# Side-chain choices in a nanobody against an Actinomyces UPF0102 protein

The target, Actinomyces UPF0102 protein NCTC11636_00787, as modelled: MTQTPSESEPRPPTRRETGSRGEDIAARYLVDRGWLILERNWRPGRGAGLRGELDIIALDPEPGPEHHEAGPAPRPGLVVVEVKTRTSLRAGAPAEAVDSLKLARLRALAGAWVAGSTVDHEGLRIDVVSVLLRPGQPAVLRHHRGVGQ

The starting nanobody: QVQLVESGGGMVQPGGSLRLSCAASGFTFHILYMSWVRRAPGKGPEWVSTILLEGGYISYADSVKGRFTISRDNAKNTLYLQMNSLKPEDTALYYCTALPLRGGGTHKRYKFYWGQGTQVTVSS

Here is the predicted structure of the unmutated complex.
Amino acid sequence: MTQTPSESEPRPPTRRETGSRGEDIAARYLVDRGWLILERNWRPGRGAGLRGELDIIALDPEPGPEHHEAGPAPRPGLVVVEVKTRTSLRAGAPAEAVDSLKLARLRALAGAWVAGSTVDHEGLRIDVVSVLLRPGQPAVLRHHRGVGQ
Amino acid sequence: QVQLVESGGGMVQPGGSLRLSCAASGFTFHILYMSWVRRAPGKGPEWVSTILLEGGYISYADSVKGRFTISRDNAKNTLYLQMNSLKPEDTALYYCTALPLRGGGTHKRYKFYWGQGTQVTVSS
Repeated sequence: MTQTPSESEPRPPTRRETGSRGEDIAARYLVDRGWLILERNWRPGRGAGLRGELDIIALDPEPGPEHHEAGPAPRPGLVVVEVKTRTSLRAGAPAEAVDSLKLARLRALAGAWVAGSTVDHEGLRIDVVSVLLRPGQPAVLRHHRGVGQ
Repeated sequence: QVQLVESGGGMVQPGGSLRLSCAASGFTFHILYMSWVRRAPGKGPEWVSTILLEGGYISYADSVKGRFTISRDNAKNTLYLQMNSLKPEDTALYYCTALPLRGGGTHKRYKFYWGQGTQVTVSS
């Protein structure tokens, strides 16, 4: 006599799973717009003396305004994209805001990445992509270019 | 020495068509990413279209969707842009760019190659 009634209720996603889904959505959004993703979830080596992680490092095919004065050939922009994932609406608050301390950390981490990699041209921009994930609803994405210029 | 050479530009009336080519030579590695970027007189660069080698992903700027078609011939290392239903707003110097796939680990190198551009002029 065998009895195999096995049924597991879907559990709510963890914060890690929610963040990973938001980051995947952000990465797809960028690729759909011609961006090239170079790194995801990059951390510096121990010798860098830095802590933290860069969510997405990418190349934007349309460089920022400073490239308007460049010579005849345009160049892609190097962009660090911070992904902010949330699961609920809050009145009026922009989830994509990055305070000055976080911005300084992102710039330091970006500098460490650049030191270990060679990119043809100067320029670094920090963007924020916010992703709102609600059960049973389509994801809502906002892309804020050039925060804390 | 790696080179990208664009060709196929010229003058055309509105509604006309042109096909741009970008011949890549001197490459000893796979090209991961190729794109067309254009610069109109007095304006900054505008991305037009991208094609990735592996995975076959293609994307277009909204301003050209449905009118332009990007393609590549991997055996010839040649990128194409078929431009149909051309408008005066498409007048620009069109550049080909490429990023080869190289390296991994801690010594990743990202060197972009780009050409001299080919002029497209759309006027009545």

The site centred on a hydrophobic patch of target strand residues, L36, L38 and L59. Around it lay a helix carrying V31 and D32, a proline-rich loop from P72 to P76, and a loop from S117 to D120.

Numbering is sequential along each chain, with no antibody scheme. Structures and binding changes alike were predicted and scored by computer, never measured at the bench.

## Round 1

The CDR1 edits L32F and Y33E gave a poorer predicted binder than the start. Both original residues had rested on target L36, and binder Y33 had hydrogen-bonded to the backbone of target G34. A carboxylate may suit that greasy surface badly, but no reliable pose emerged to separate the edits.

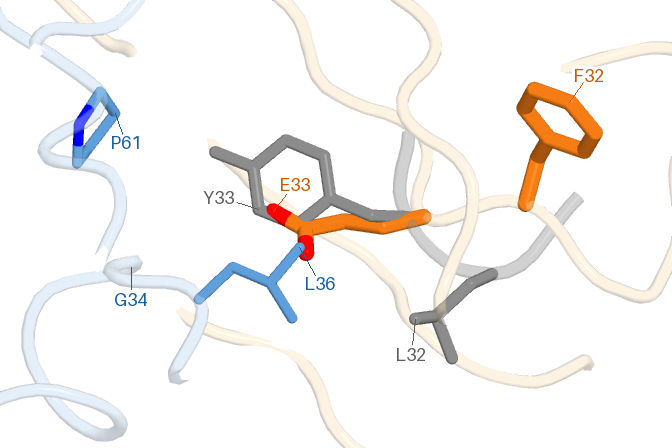
L32F and Y33E overlaid on the earlier pose near target G34, L36 and P61, with old side chains gray, new ones orange and target residues blue. The close-ups each come from a single predicted structure, whose polar contacts are dashed; the discussion ignores those that don't recur across predictions.

## Round 2

Pairing Y33N with F112H in CDR3 was predicted to destabilize the complex. Binder F112 had lain against target L59 and P76, nonpolar neighbours that plausibly prefer phenylalanine to the more polar histidine. The variant's own contacts were uncertain.

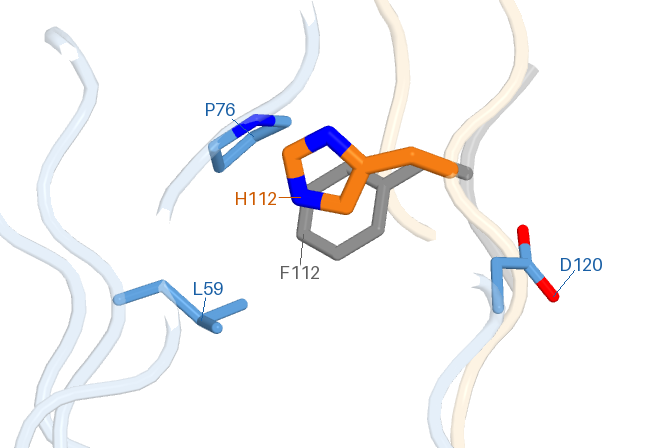
F112H overlaid on the earlier pose, with target L59, P76 and D120.

## Round 3

Y33T with Y110V was inferior by the score. In CDR3, Y110 had covered target L38, W113 and V119 while its backbone paired with target T118 and D120. Trading two rings for short, branched side chains may have cost packing, though the variant could not be placed reliably.

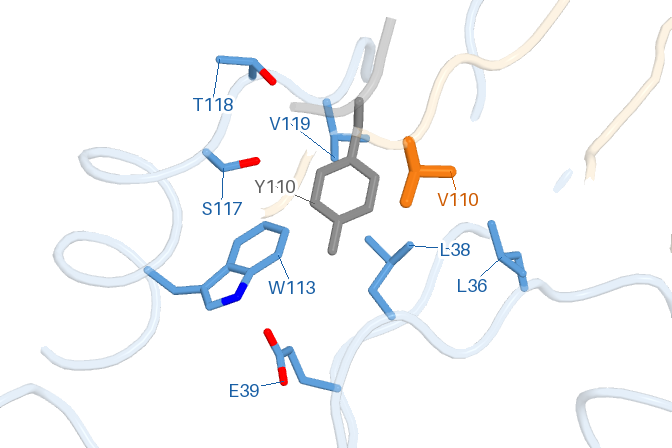
Y110V among target L38, W113, T118 and V119.

## Round 4

Y33L, L99H and F112M together made a poorer predicted binder, so the start remained the current lead. L99 in CDR3 had leaned on target L36, where histidine would bring polar atoms to a hydrophobic patch. Without a dependable pose, that was only one possible cause.

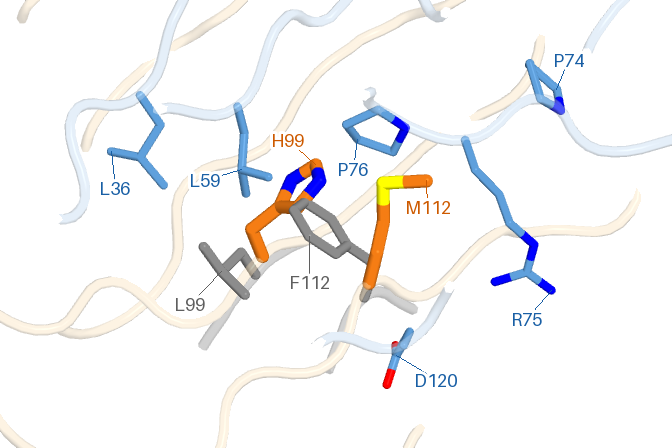
L99H and F112M overlaid on the earlier pose, near target L36, L59 and P76.

## Round 5

Y33N, L99I and R109N together made a far better predicted binder, which became the current lead. Binder N33 and I99 both stayed against target L36, although the hydrogen bond to target G34 disappeared. In CDR3, R109 had only grazed target T118, whereas N109 hydrogen-bonded to it. Binder S59 also took over from Y57 in packing against target D32. The new bond or isoleucine's branched shape may have helped, but neither was isolated.

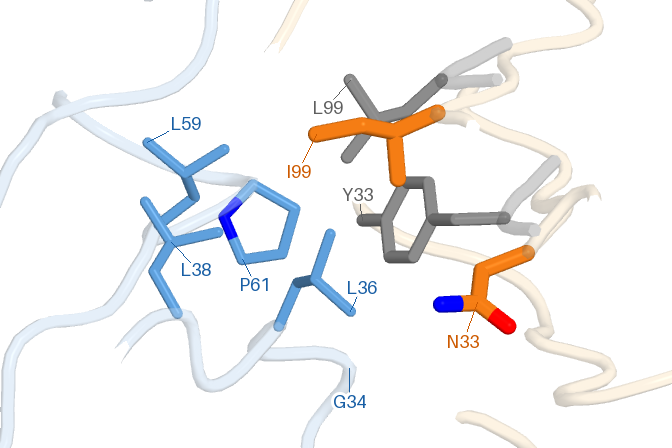
Y33N and L99I beside target G34, L36 and L59.

## Round 6

Y57I, I99L and H107V were predicted to destabilize the complex greatly. Y57 in CDR2 had touched target V31 and hydrogen-bonded to target D32, while H107 in CDR3 had bonded to the backbone of target G116. Aliphatic side chains can make neither bond, a possible reason for the loss, although the new pose was unresolved.

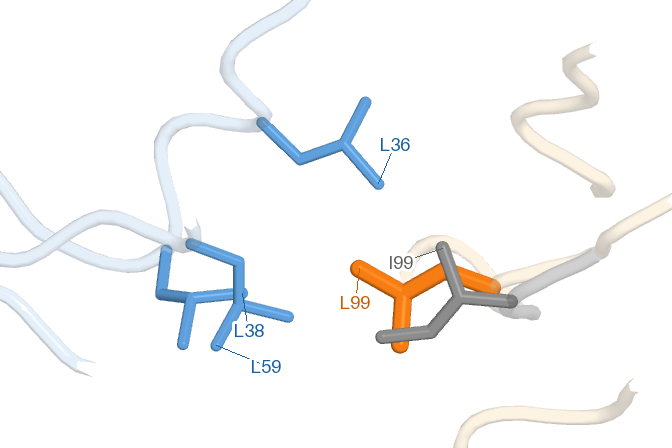
I99L with target L36, L38 and L59.

## Round 7

The CDR3 edits I99G, H107S and K108D were far inferior by the score, and gave no trustworthy pose. Binder K108 had formed a salt bridge with target E39, which aspartate would be expected to repel. Glycine also removed the side chain touching target L36, and serine offered less reach toward target G116 and S117.

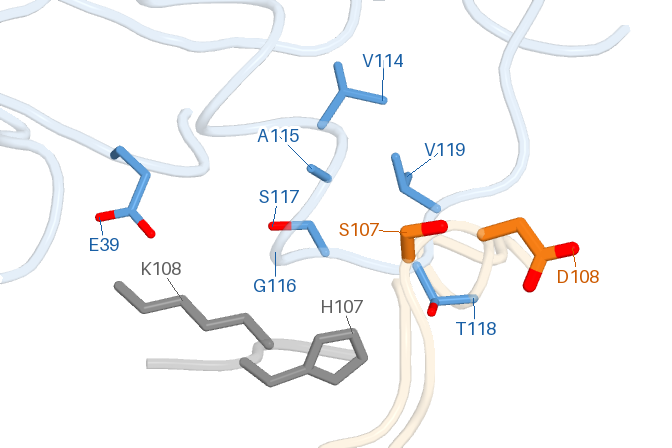
H107S and K108D overlaid on the earlier pose, near target E39, G116, S117 and T118.

## Round 8

N33Y with P100A was far superior by the score, and both edits entered the current lead. Binder Y33 regained its hydrogen bond to the backbone of target G34 and lay against target G34 and L36. Elsewhere, binder L32 reached target L36, Y95 reached target P72, and I99 reached target L59, while W114 left target R75. Position 100 had no lasting contact either way, so any effect of removing proline probably came through the shape of CDR3.

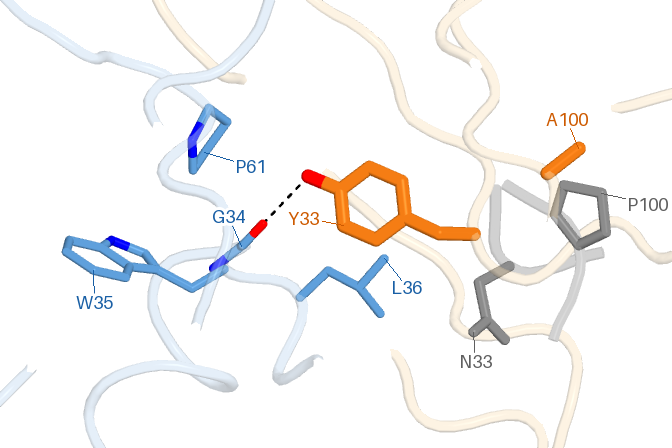
N33Y and P100A with target G34, W35, L36 and P61.

## Round 9

Next came Y57I, I99L and N109R, giving a far poorer predicted binder. Binder positions 99 and 109 kept their partners, but I57 lost the hydrogen bond to target D32 and scarcely reached target V31. Binder Y33 and S59 also lost their bonds to the target backbone. That pattern pointed to the missing tyrosine at 57, without clearing the other edits.

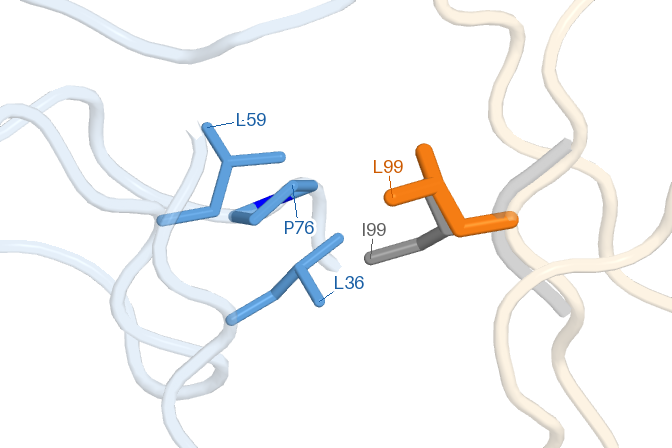
I99L beside target L36, L59 and P76.

## Round 10

Y33N, G55D and Y110I were predicted to stabilize the complex, and all were carried forward. Binder I110 gave up target W113 but kept target L38 and V119 and the backbone pairing, suggesting that a ring was unnecessary there. Binder N33 lost the bond to target G34 and only brushed target L36, while D55 in CDR2, like the glycine before it, made no persistent contact. The contacts did not explain the gain.

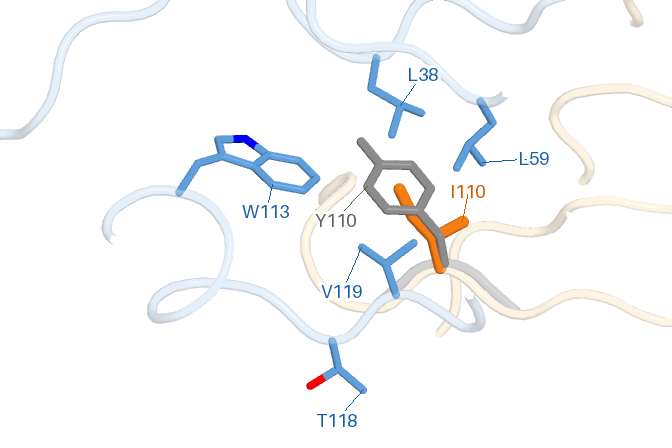
Y110I among target L38, W113, T118 and V119.

## Round 11

With L52I, S59I and I110L, the design was far inferior by the score. In CDR2, position 52 lost its faint contacts, and I59 lacked the hydroxyl with which serine could bond to the backbone of target V31. Binder L110 kept target L38 but lost target V119 and the backbone bond to target T118. Since leucine and isoleucine are isomers, shape may matter here as well as hydrophobicity.

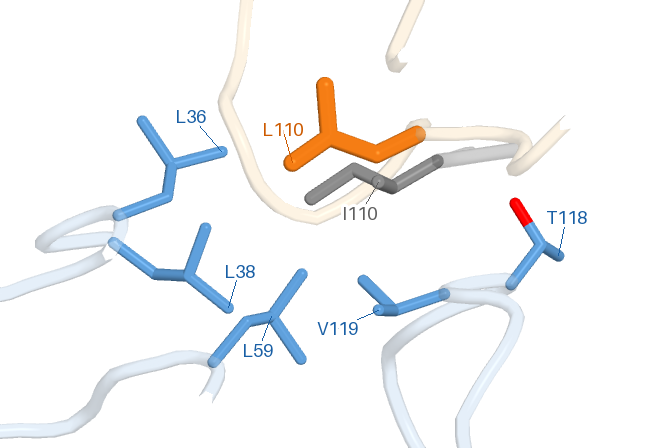
I110L with target L38, T118 and V119.

## Round 12

A far poorer predicted binder came from L52H, Y57R and F112H. Binder H52 settled against target V31, but R57 lost the bond to target D32 and put its positive charge near target R28, a likely repulsion. Binder H112 held target P76 and D120, yet lost the contacts phenylalanine had made with target P74 and R75.

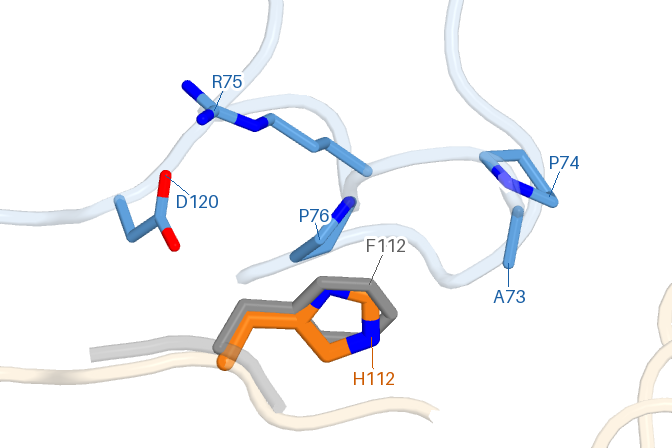
F112H beside target P74, R75, P76 and D120.

## Round 13

I99R and F112T were predicted to destabilize the complex severely, and the pose shifted. Binder R99 still touched target L36 but no longer target L59, while T112 retained only target P76. A charge on the hydrophobic patch and a small side chain in place of a broad ring could each have contributed.

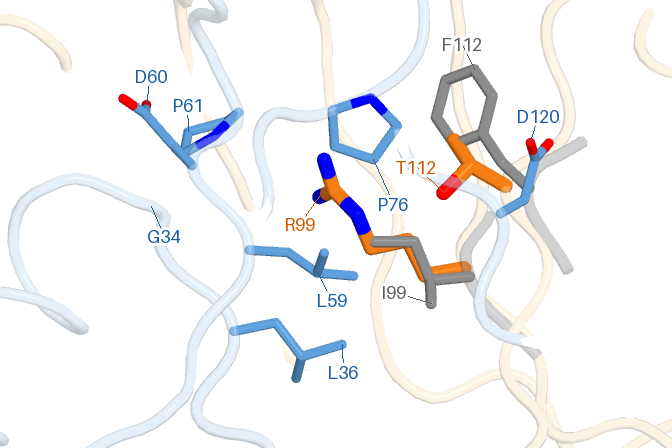
I99R and F112T near target L36, L59, P76 and D120.

## Round 14

Combining L32F, I99T and F112Q left the design far inferior by the score. Binder L32 and I99 had shared target L36, and F112 had lined the target's proline-rich loop. Polar replacements at 99 and 112 probably weakened this packing, and a ring at 32 may have crowded it, but the new arrangement was uncertain.

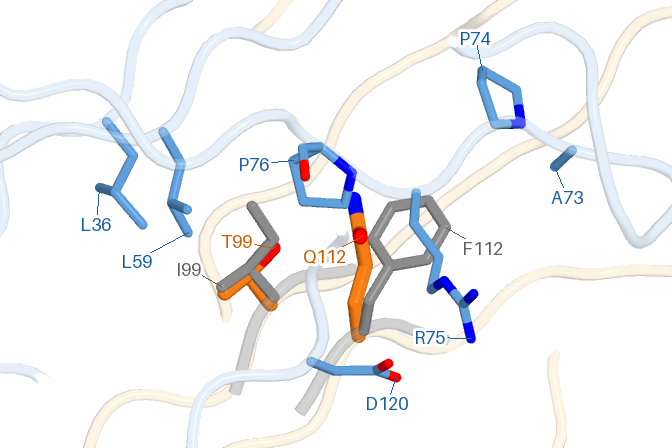
I99T and F112Q overlaid on the earlier pose, near target L36, L59, P74 and P76.

## Round 15

L32G, Y57F and S59I yielded a much poorer predicted binder. The CDR2 edits removed the hydroxyls from residues that had bonded to target D32 and the backbone of target V31, and glycine left no side chain for target L36. Those losses offered a plausible explanation, with no reliable pose to confirm it.

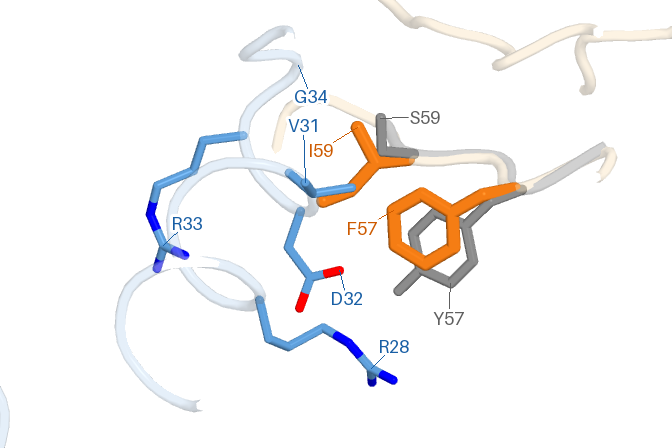
Y57F and S59I overlaid on the earlier pose, beside target R28, V31 and D32.

## Round 16

N33F, I99V and F112L were predicted to destabilize the complex sharply. All the replacements were hydrophobic, but valine offered less bulk toward target L36 and L59, and leucine lacked a flat face for the target's prolines. Binder F33 added a ring where asparagine had hardly met the target. Size and shape may have mattered, though the variant's placement was unclear.

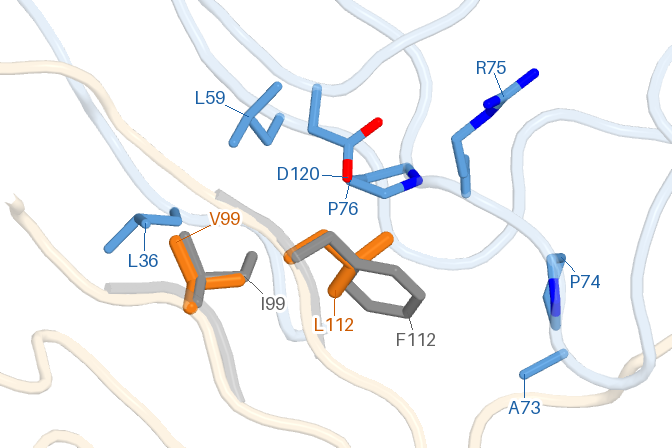
I99V and F112L overlaid on the earlier pose, with target L36, L59, P74 and P76.

## Round 17

Y57A, S59R and K108R were far inferior to the current lead by the score. Binder R59 kept the bond to target V31 and added a salt bridge with target D32, and R108 preserved the backbone pairing with target T118. However, binder A57 lost hold of the helix, and W114 left target P72. The new salt bridge apparently could not make up the difference.

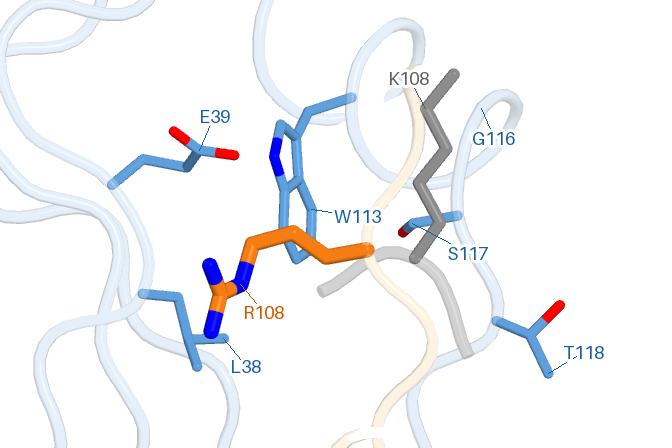
K108R near target E39, S117 and T118.

## What this target wants from a binder

The best design came from round 10 and was a far better predicted binder than the start. It carried Y33N, G55D, L99I, P100A, R109N and Y110I.

Its sequence: QVQLVESGGGMVQPGGSLRLSCAASGFTFHILNMSWVRRAPGKGPEWVSTILLEDGYISYADSVKGRFTISRDNAKNTLYLQMNSLKPEDTALYYCTAIALRGGGTHKNIKFYWGQGTQVTVSS

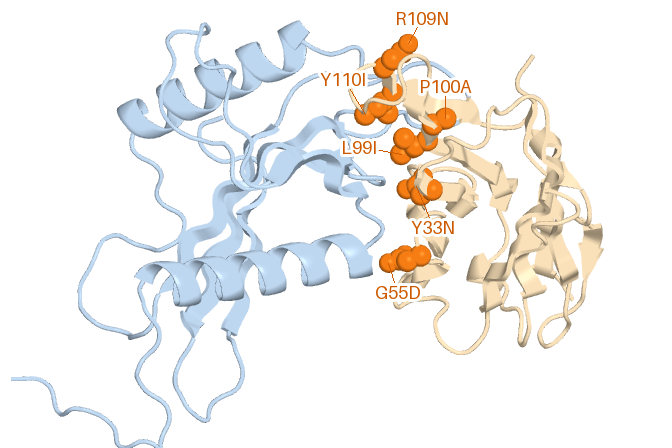
The whole final complex, with the target pale blue, the binder pale orange and side chains that differ from the start as orange spheres.

The predictions favored hydrophobic cover for the target's strands: binder L32 on target L36, I99 on target L36 and L59, and I110 on target L38 and V119. They also favored binder F112 against the proline-rich loop, with the backbone at 108, 110 and 112 bonding to target T118 and D120. At the helix, they preferred the hydroxyl-bearing binder residues Y57 and S59.

The framework completed this confidently modelled interface. Binder W47 lay against target R33, G34, P61 and E62, while binder R39, P45, Y95 and W114 met target P72 to P74. In CDR1, position 33 accepted either tyrosine or asparagine.

Because edits always came in groups, these preferences remain inferences. The predictions argued against polar or smaller side chains at binder 99 and 112, leucine at 110, and losing the hydroxyls at 57 and 59. They also disfavored designs that brought a positive charge toward target R28 or a negative one toward target E39.